A nanobody against 5-carboxymethyl-2-hydroxymuconate isomerase

The target was 5-carboxymethyl-2-hydroxymuconate isomerase from Burkholderiales: MPHFILHHSANLNELHVGRCLTAVNAALAASGHFEEIDIKSRAFQAEQFLVGVEARGRAFVAGTLSVLTGRSDDTRREMGAIALKALVSAIAPTSELHIQVSVEVVEIQRETYAKAVIAG

The starting binder was a nanobody (VHH): EVQLVESGGGVVQPGGSLRLSCAASGFTIRKHIMSWVRQAPGKGPEWVSWIYGRRGLTYYADSVKGRFTISRDNSKNTLYLQMNSLRPEDTALYYCAREVFQNWGDIDKSSQGTLVTVSS

The site lay mainly on two helical stretches of the target. One presented the small side chains of A26, A27, A30 and S31. The other mixed nonpolar A81, I82 and A86 with charged E78 and K85 and polar S89. The nanobody met this surface with I33, W50, Y52, L57, Y59, E99 and F101. Residues are numbered sequentially along each chain, not by an antibody scheme.

All structures and binding changes described here were predicted by computation, and none was measured. In each round a variant was compared with the reference, the best design up to that point, which at first was the starting nanobody.

The first round made the binder substitution Y59Q, which was disfavored by the calculation. The tyrosine had rested against target S89 and hydrogen-bonded to its backbone. The variant could not be placed reliably on the target, so its contacts were unknown. Glutamine can also donate a hydrogen bond, which suggests that the rigid aromatic ring was what it failed to replace.

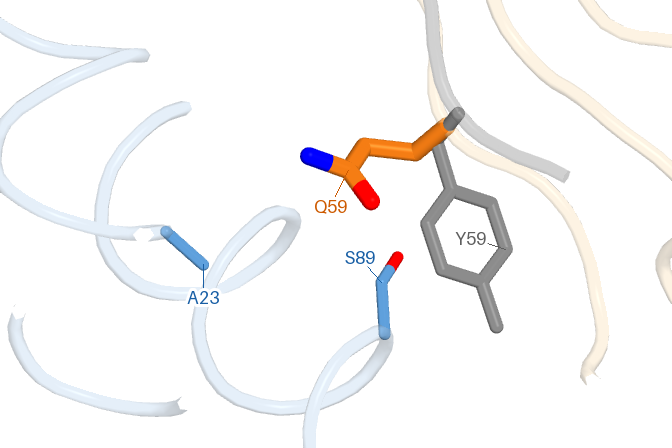
Y59Q near target A23 and S89, with the old side chain in gray, the new one in orange and target residues in blue. In every panel, a dashed line is a polar contact in that particular model; the text goes by what most predictions agree on, which may be fewer bonds.

F101W, in round two, scored far below the reference. The phenylalanine had lain against target E78 and A81, and with tryptophan the model settled on no dependable arrangement. Both side chains are aromatic, so the larger indole may simply have been too bulky against the helix.

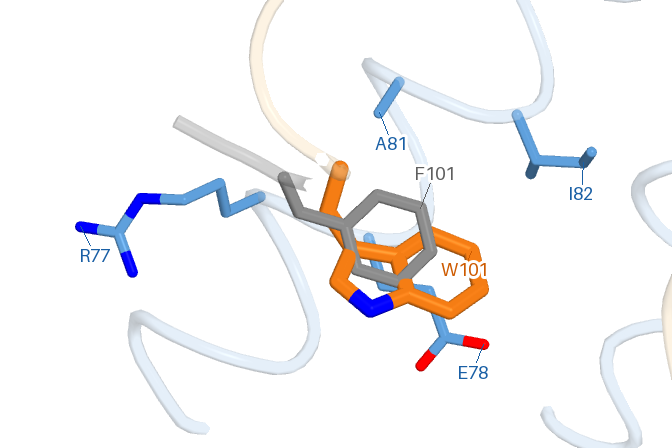
F101W laid onto the reference pose, with target R77, E78, A81 and I82.

Round three tried F101Y, which was predicted to weaken binding greatly. Tyrosine adds only a hydroxyl to the ring that had touched target E78 and A81, yet the pose became uncertain. The position seemed to tolerate little extra length or polarity.

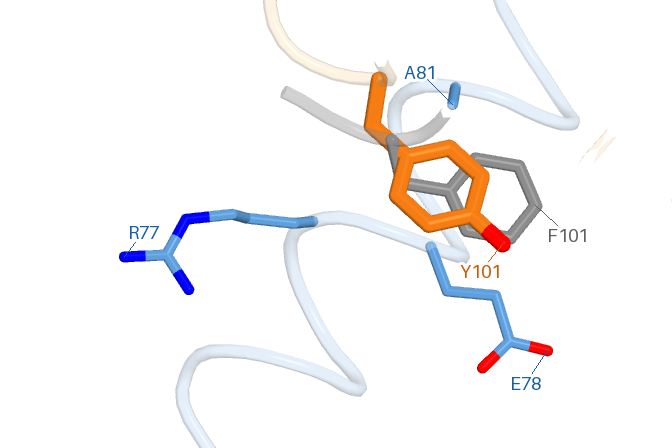
F101Y beside target R77, E78 and A81.

In round four, Y52I was strongly disfavored. Binder Y52 had spanned both helices, contacting target A30, S31 and I82 while hydrogen-bonding to E78. No trustworthy complex emerged for isoleucine, which has no hydroxyl and probably lacked the reach to bridge the site.

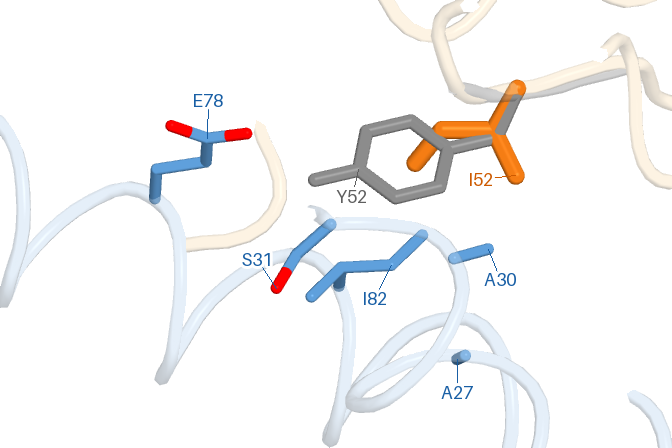
Y52I on the reference pose, among target A27, A30, S31, E78 and I82.

The I33E variant of round five was expected to be a much weaker binder. Isoleucine had nestled against target I82 and K85. A glutamate might in principle pair with that lysine, but there was no reliable pose to support such a pairing. Burying a charge beside I82 was a likely cost.

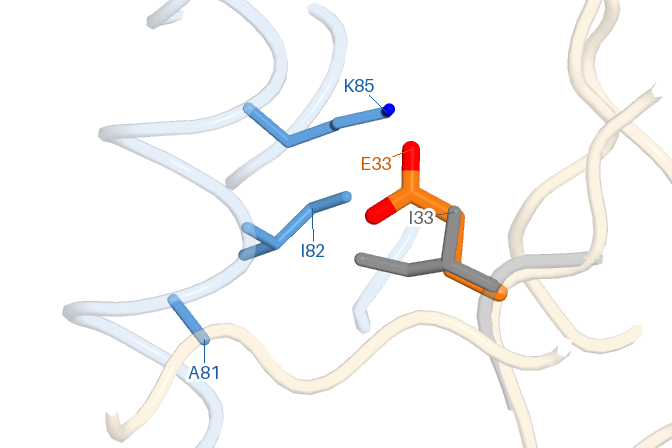
I33E on the reference pose, facing target A81, I82 and K85.

Round six introduced F101N and scored far below the reference. The ring that had covered target E78 and A81 gave way to a short polar amide, whose placement was unresolved. Since shrinking the side chain did no better than enlarging it, the position appeared to need nonpolar surface as well as a suitable size.

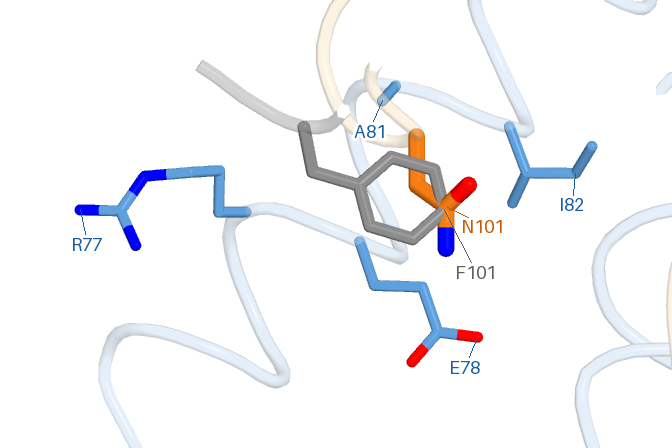
F101N on the reference pose, with target R77, E78, A81 and I82.

Y59A and E99S came together in round seven and were predicted to weaken binding sharply. Alanine could not reproduce the tyrosine's hydrogen bond to the backbone of target S89, nor serine the glutamate's salt bridge with target K85. The variant had no well-defined pose, and the loss could not be divided between the substitutions.

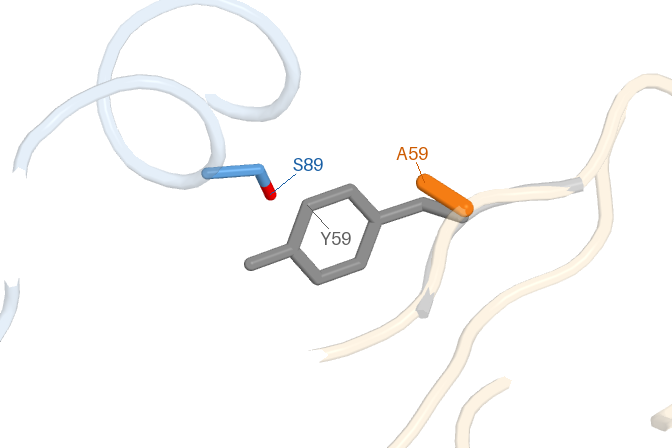
Y59A on the reference pose, next to target S89.

In round eight, R54L scored below the reference. The arginine had only grazed target A30, and the leucine variant was not placed with confidence. So slight a contact did not explain the result.

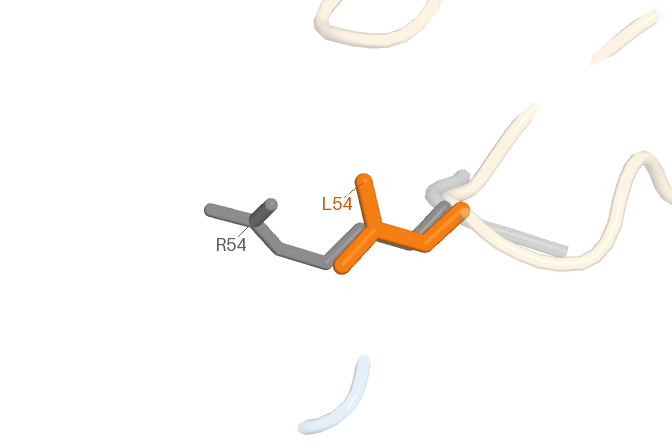
R54L, with no target residue close enough to be drawn.

R55V, in round nine, left predicted binding about the same. Neither arginine nor valine kept a steady contact with the target, consistent with a position outside the interface in this pose. The substitution was not retained.

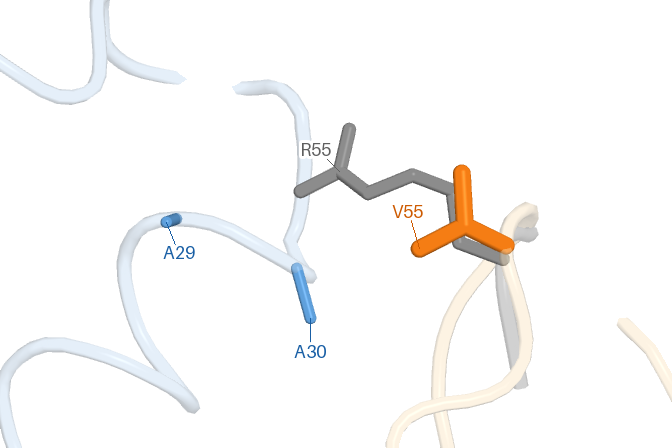
R55V near target A29 and A30.

Round ten combined L57T with W104Y, and the calculation disfavored the pair. Binder L57 had covered target A26, A27 and A30, whereas W104 had no persistent partner. The new contacts were uncertain. A threonine hydroxyl may have suited the alanine patch poorly, although neither substitution was tested alone.

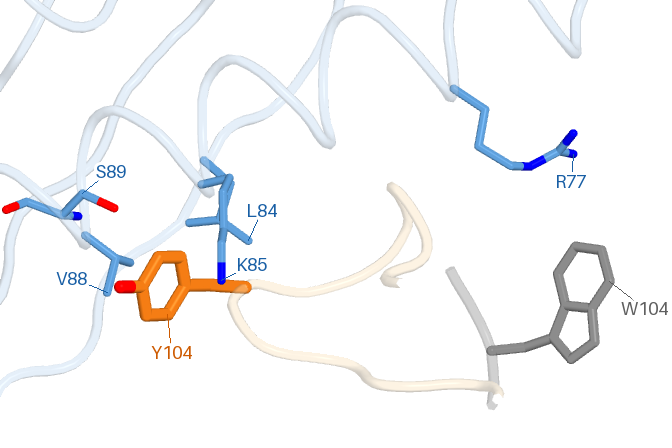
W104Y on the reference pose, with target R77, L84, K85, V88 and S89.

With Y52T in round eleven, the nanobody was expected to be a far weaker binder. Threonine retains a hydroxyl but holds it close to the backbone, probably too far from target E78, and has no ring to lay against A30, S31 and I82. As with isoleucine, no reliable pose resulted. Both outcomes pointed to a need for tyrosine's length and flat surface.

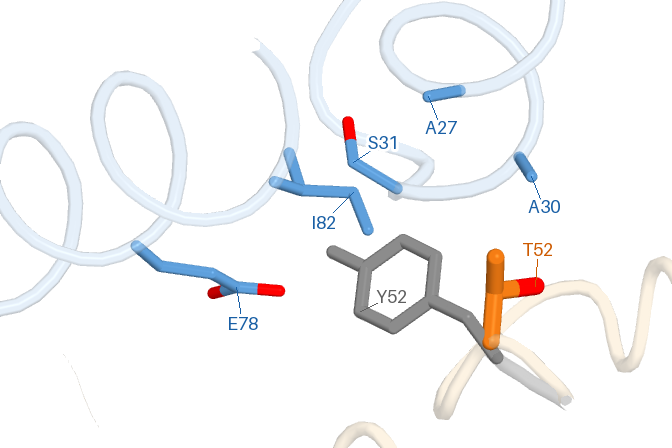
Y52T on the reference pose, among target A27, A30, S31, E78 and I82.

Round twelve paired G53S with L57Y and was heavily disfavored. Glycine had just brushed target A30, and leucine had lain across A26, A27 and A30. Both replacements added bulk near the same helix, so crowding was plausible, but the modelled complex was too uncertain to show it or to single out either one.

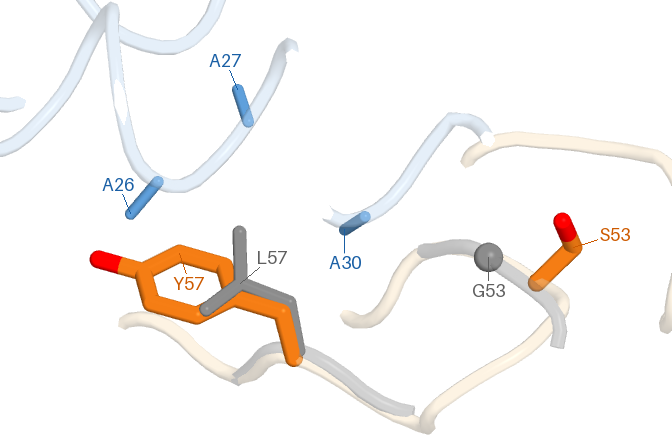
L57Y and G53S on the reference pose, with target A26, A27 and A30.

N103W, in round thirteen, scored about level with the reference and was not kept. Neither side chain engaged the target consistently. A large hydrophobic group apparently offered nothing where it had no surface to cover.

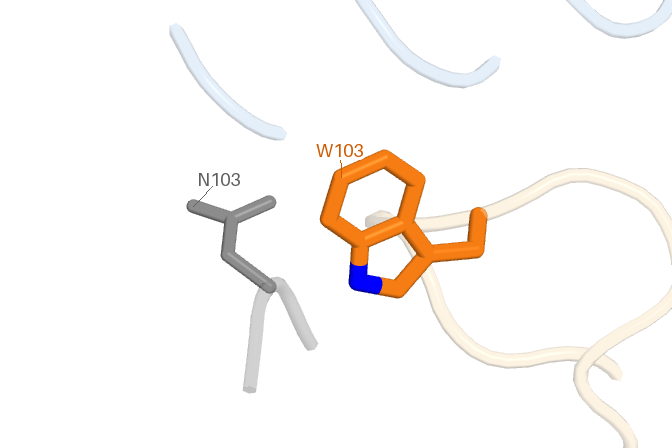
N103W with the old binder laid onto the new pose and no target residue near enough to be drawn.

In round fourteen, S35N with F101E was predicted to weaken binding greatly. Binder S35 had made only glancing contact with target K85, while F101 had sat against E78 and A81. The variant's pose was unresolved. Putting a carboxylate near target E78 could have added repulsion to the loss of packing, though S35N may also have contributed.

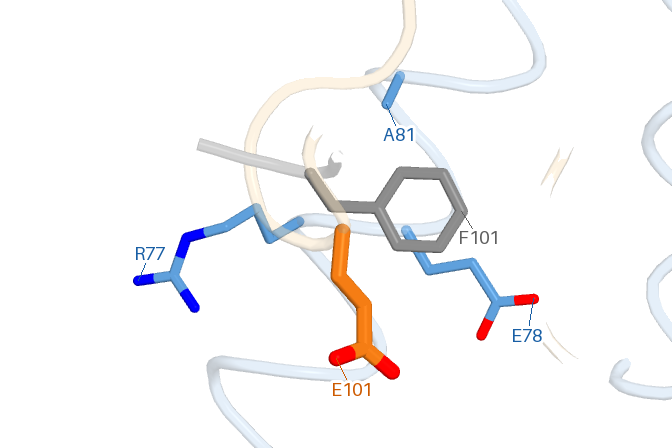
F101E on the reference pose, beside target R77, E78 and A81.

Round fifteen combined Y59W with W104V and scored above the reference. Tryptophan preserved both the packing on target S89 and the hydrogen bond to its backbone, as suits an aromatic ring with an NH donor. Valine settled against target A81, L84 and K85, where W104 had made no lasting contact. Elsewhere, binder R54 gained a backbone-to-backbone hydrogen bond with target A30, and binder W50 lost contact with target A86. The compact valine's new packing was a plausible source of the gain, but its effect was not isolated. Both substitutions were carried into the new reference.

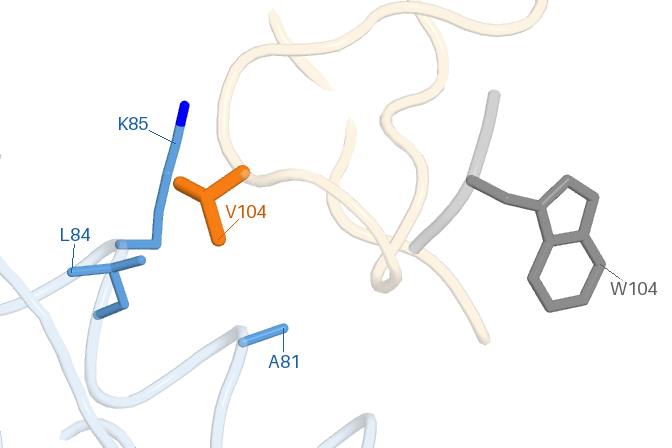
W104V with target A81, L84 and K85, the old binder laid onto the new pose.

On that background, E99D was disfavored in round sixteen. The glutamate had formed a salt bridge with target K85, and the aspartate variant gave no dependable pose. Aspartate has the same charge but is one methylene shorter, so reach seemed to matter along with charge.

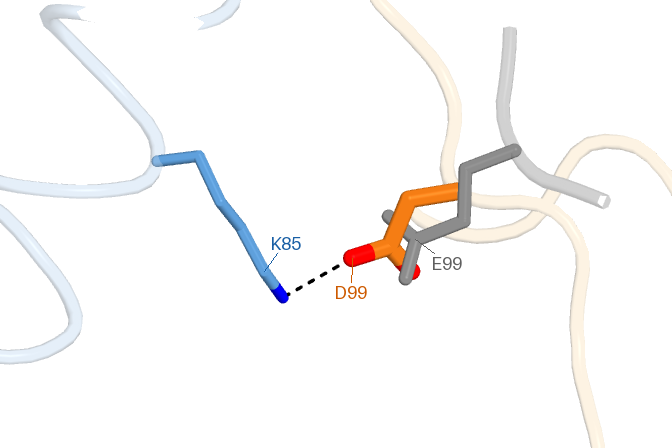
E99D opposite target K85.

L57V, in round seventeen, was predicted to strengthen binding. Leucine had contacted target A26, A27 and A30. With valine the pose shifted, and the side chain left A26, kept A27 and A30, and reached S31 and I82. Binder W50 regained target A86, Y52 came against target A81, and R54 hydrogen-bonded to target T75. In exchange, packing was lost between binder I33 and target I82, between W50 and target S89, and between Y52 and target A30. A shorter side chain that remained nonpolar may have let the nanobody seat itself better across the helices. This variant became the reference.

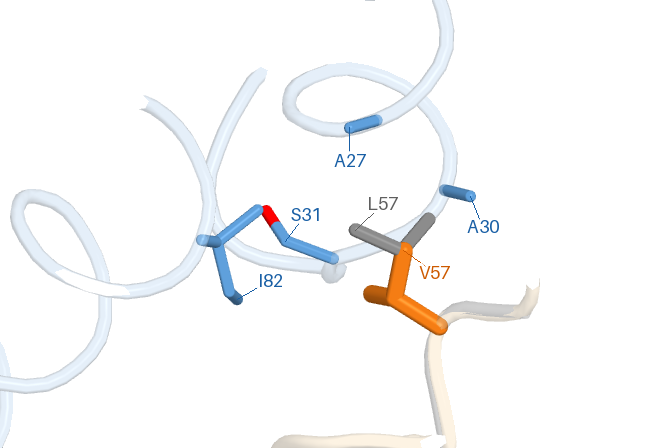
L57V with target A27, A30, S31 and I82, the old binder laid onto the new pose.

Round eighteen made H32F and F101M, a pair favored by the calculation. Binder position 32 had no stable target contact as either histidine or phenylalanine. F101 had by now rested on target R77 and A81, whereas methionine only skimmed A81. These contacts did not account for the gain. Flexible, nonpolar methionine may have been easier to accommodate than the earlier replacements, but neither substitution could be credited alone. Both were kept.

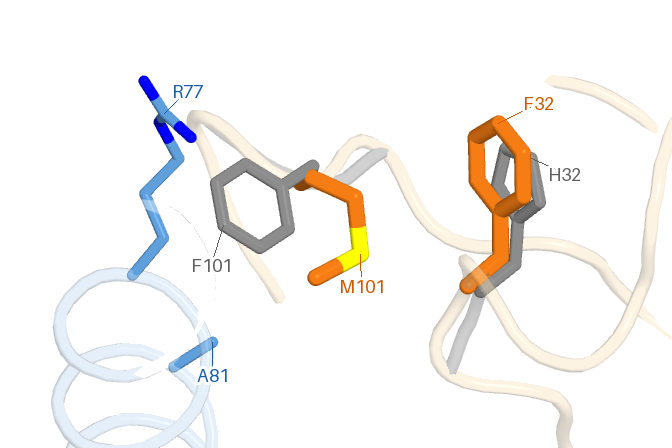
F101M and H32F, with target R77 and A81.

The best design overall carried H32F, L57V, Y59W, F101M and W104V: EVQLVESGGGVVQPGGSLRLSCAASGFTIRKFIMSWVRQAPGKGPEWVSWIYGRRGVTWYADSVKGRFTISRDNSKNTLYLQMNSLRPEDTALYYCAREVMQNVGDIDKSSQGTLVTVSS

It was expected to be a far stronger binder than the start, and its interface was modelled with confidence. Binder I33, W50, E99 and V104 surrounded target K85, with E99 supplying the salt bridge. W50 hydrogen-bonded to target S89, against which W59 also lay. Y52 rested on target E78, A81 and I82, without its earlier hydrogen bond. Several unchanged binder residues had acquired partners: R54 hydrogen-bonded to target T75 and formed a salt bridge with E78, R55 leaned on target S31 and G32, and D62 paired with target R19.

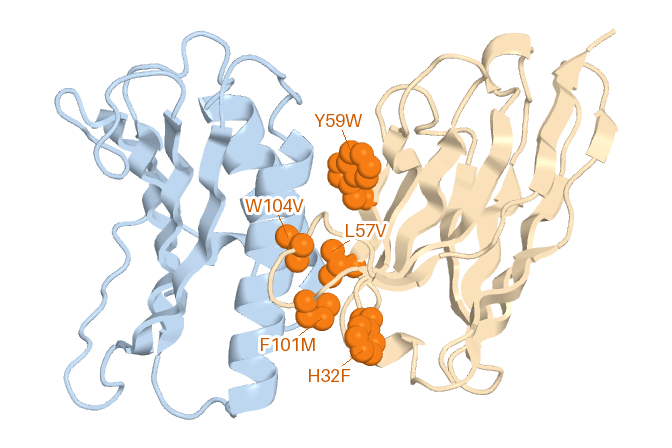
The whole final complex, with the target in pale blue, the binder in pale orange and side chains that differ from the start as orange spheres.

For this target, the predictions favored compact nonpolar side chains against the helices, with valine at binder position 57 and, as part of a paired substitution, at 104. They favored retaining tyrosine at 52 and an aromatic hydrogen-bond donor at 59. Around target K85 they preferred nonpolar I33 and the full reach of E99, alongside W50, which was never varied. Arginine was preferred to leucine at 54, and position 101 suited phenylalanine or, together with F32, methionine. They disfavored larger rings or polar groups at 101, short branched side chains at 52, a negative charge at 33 and a shorter acid at 99, as well as the pairs that put threonine or tyrosine at 57.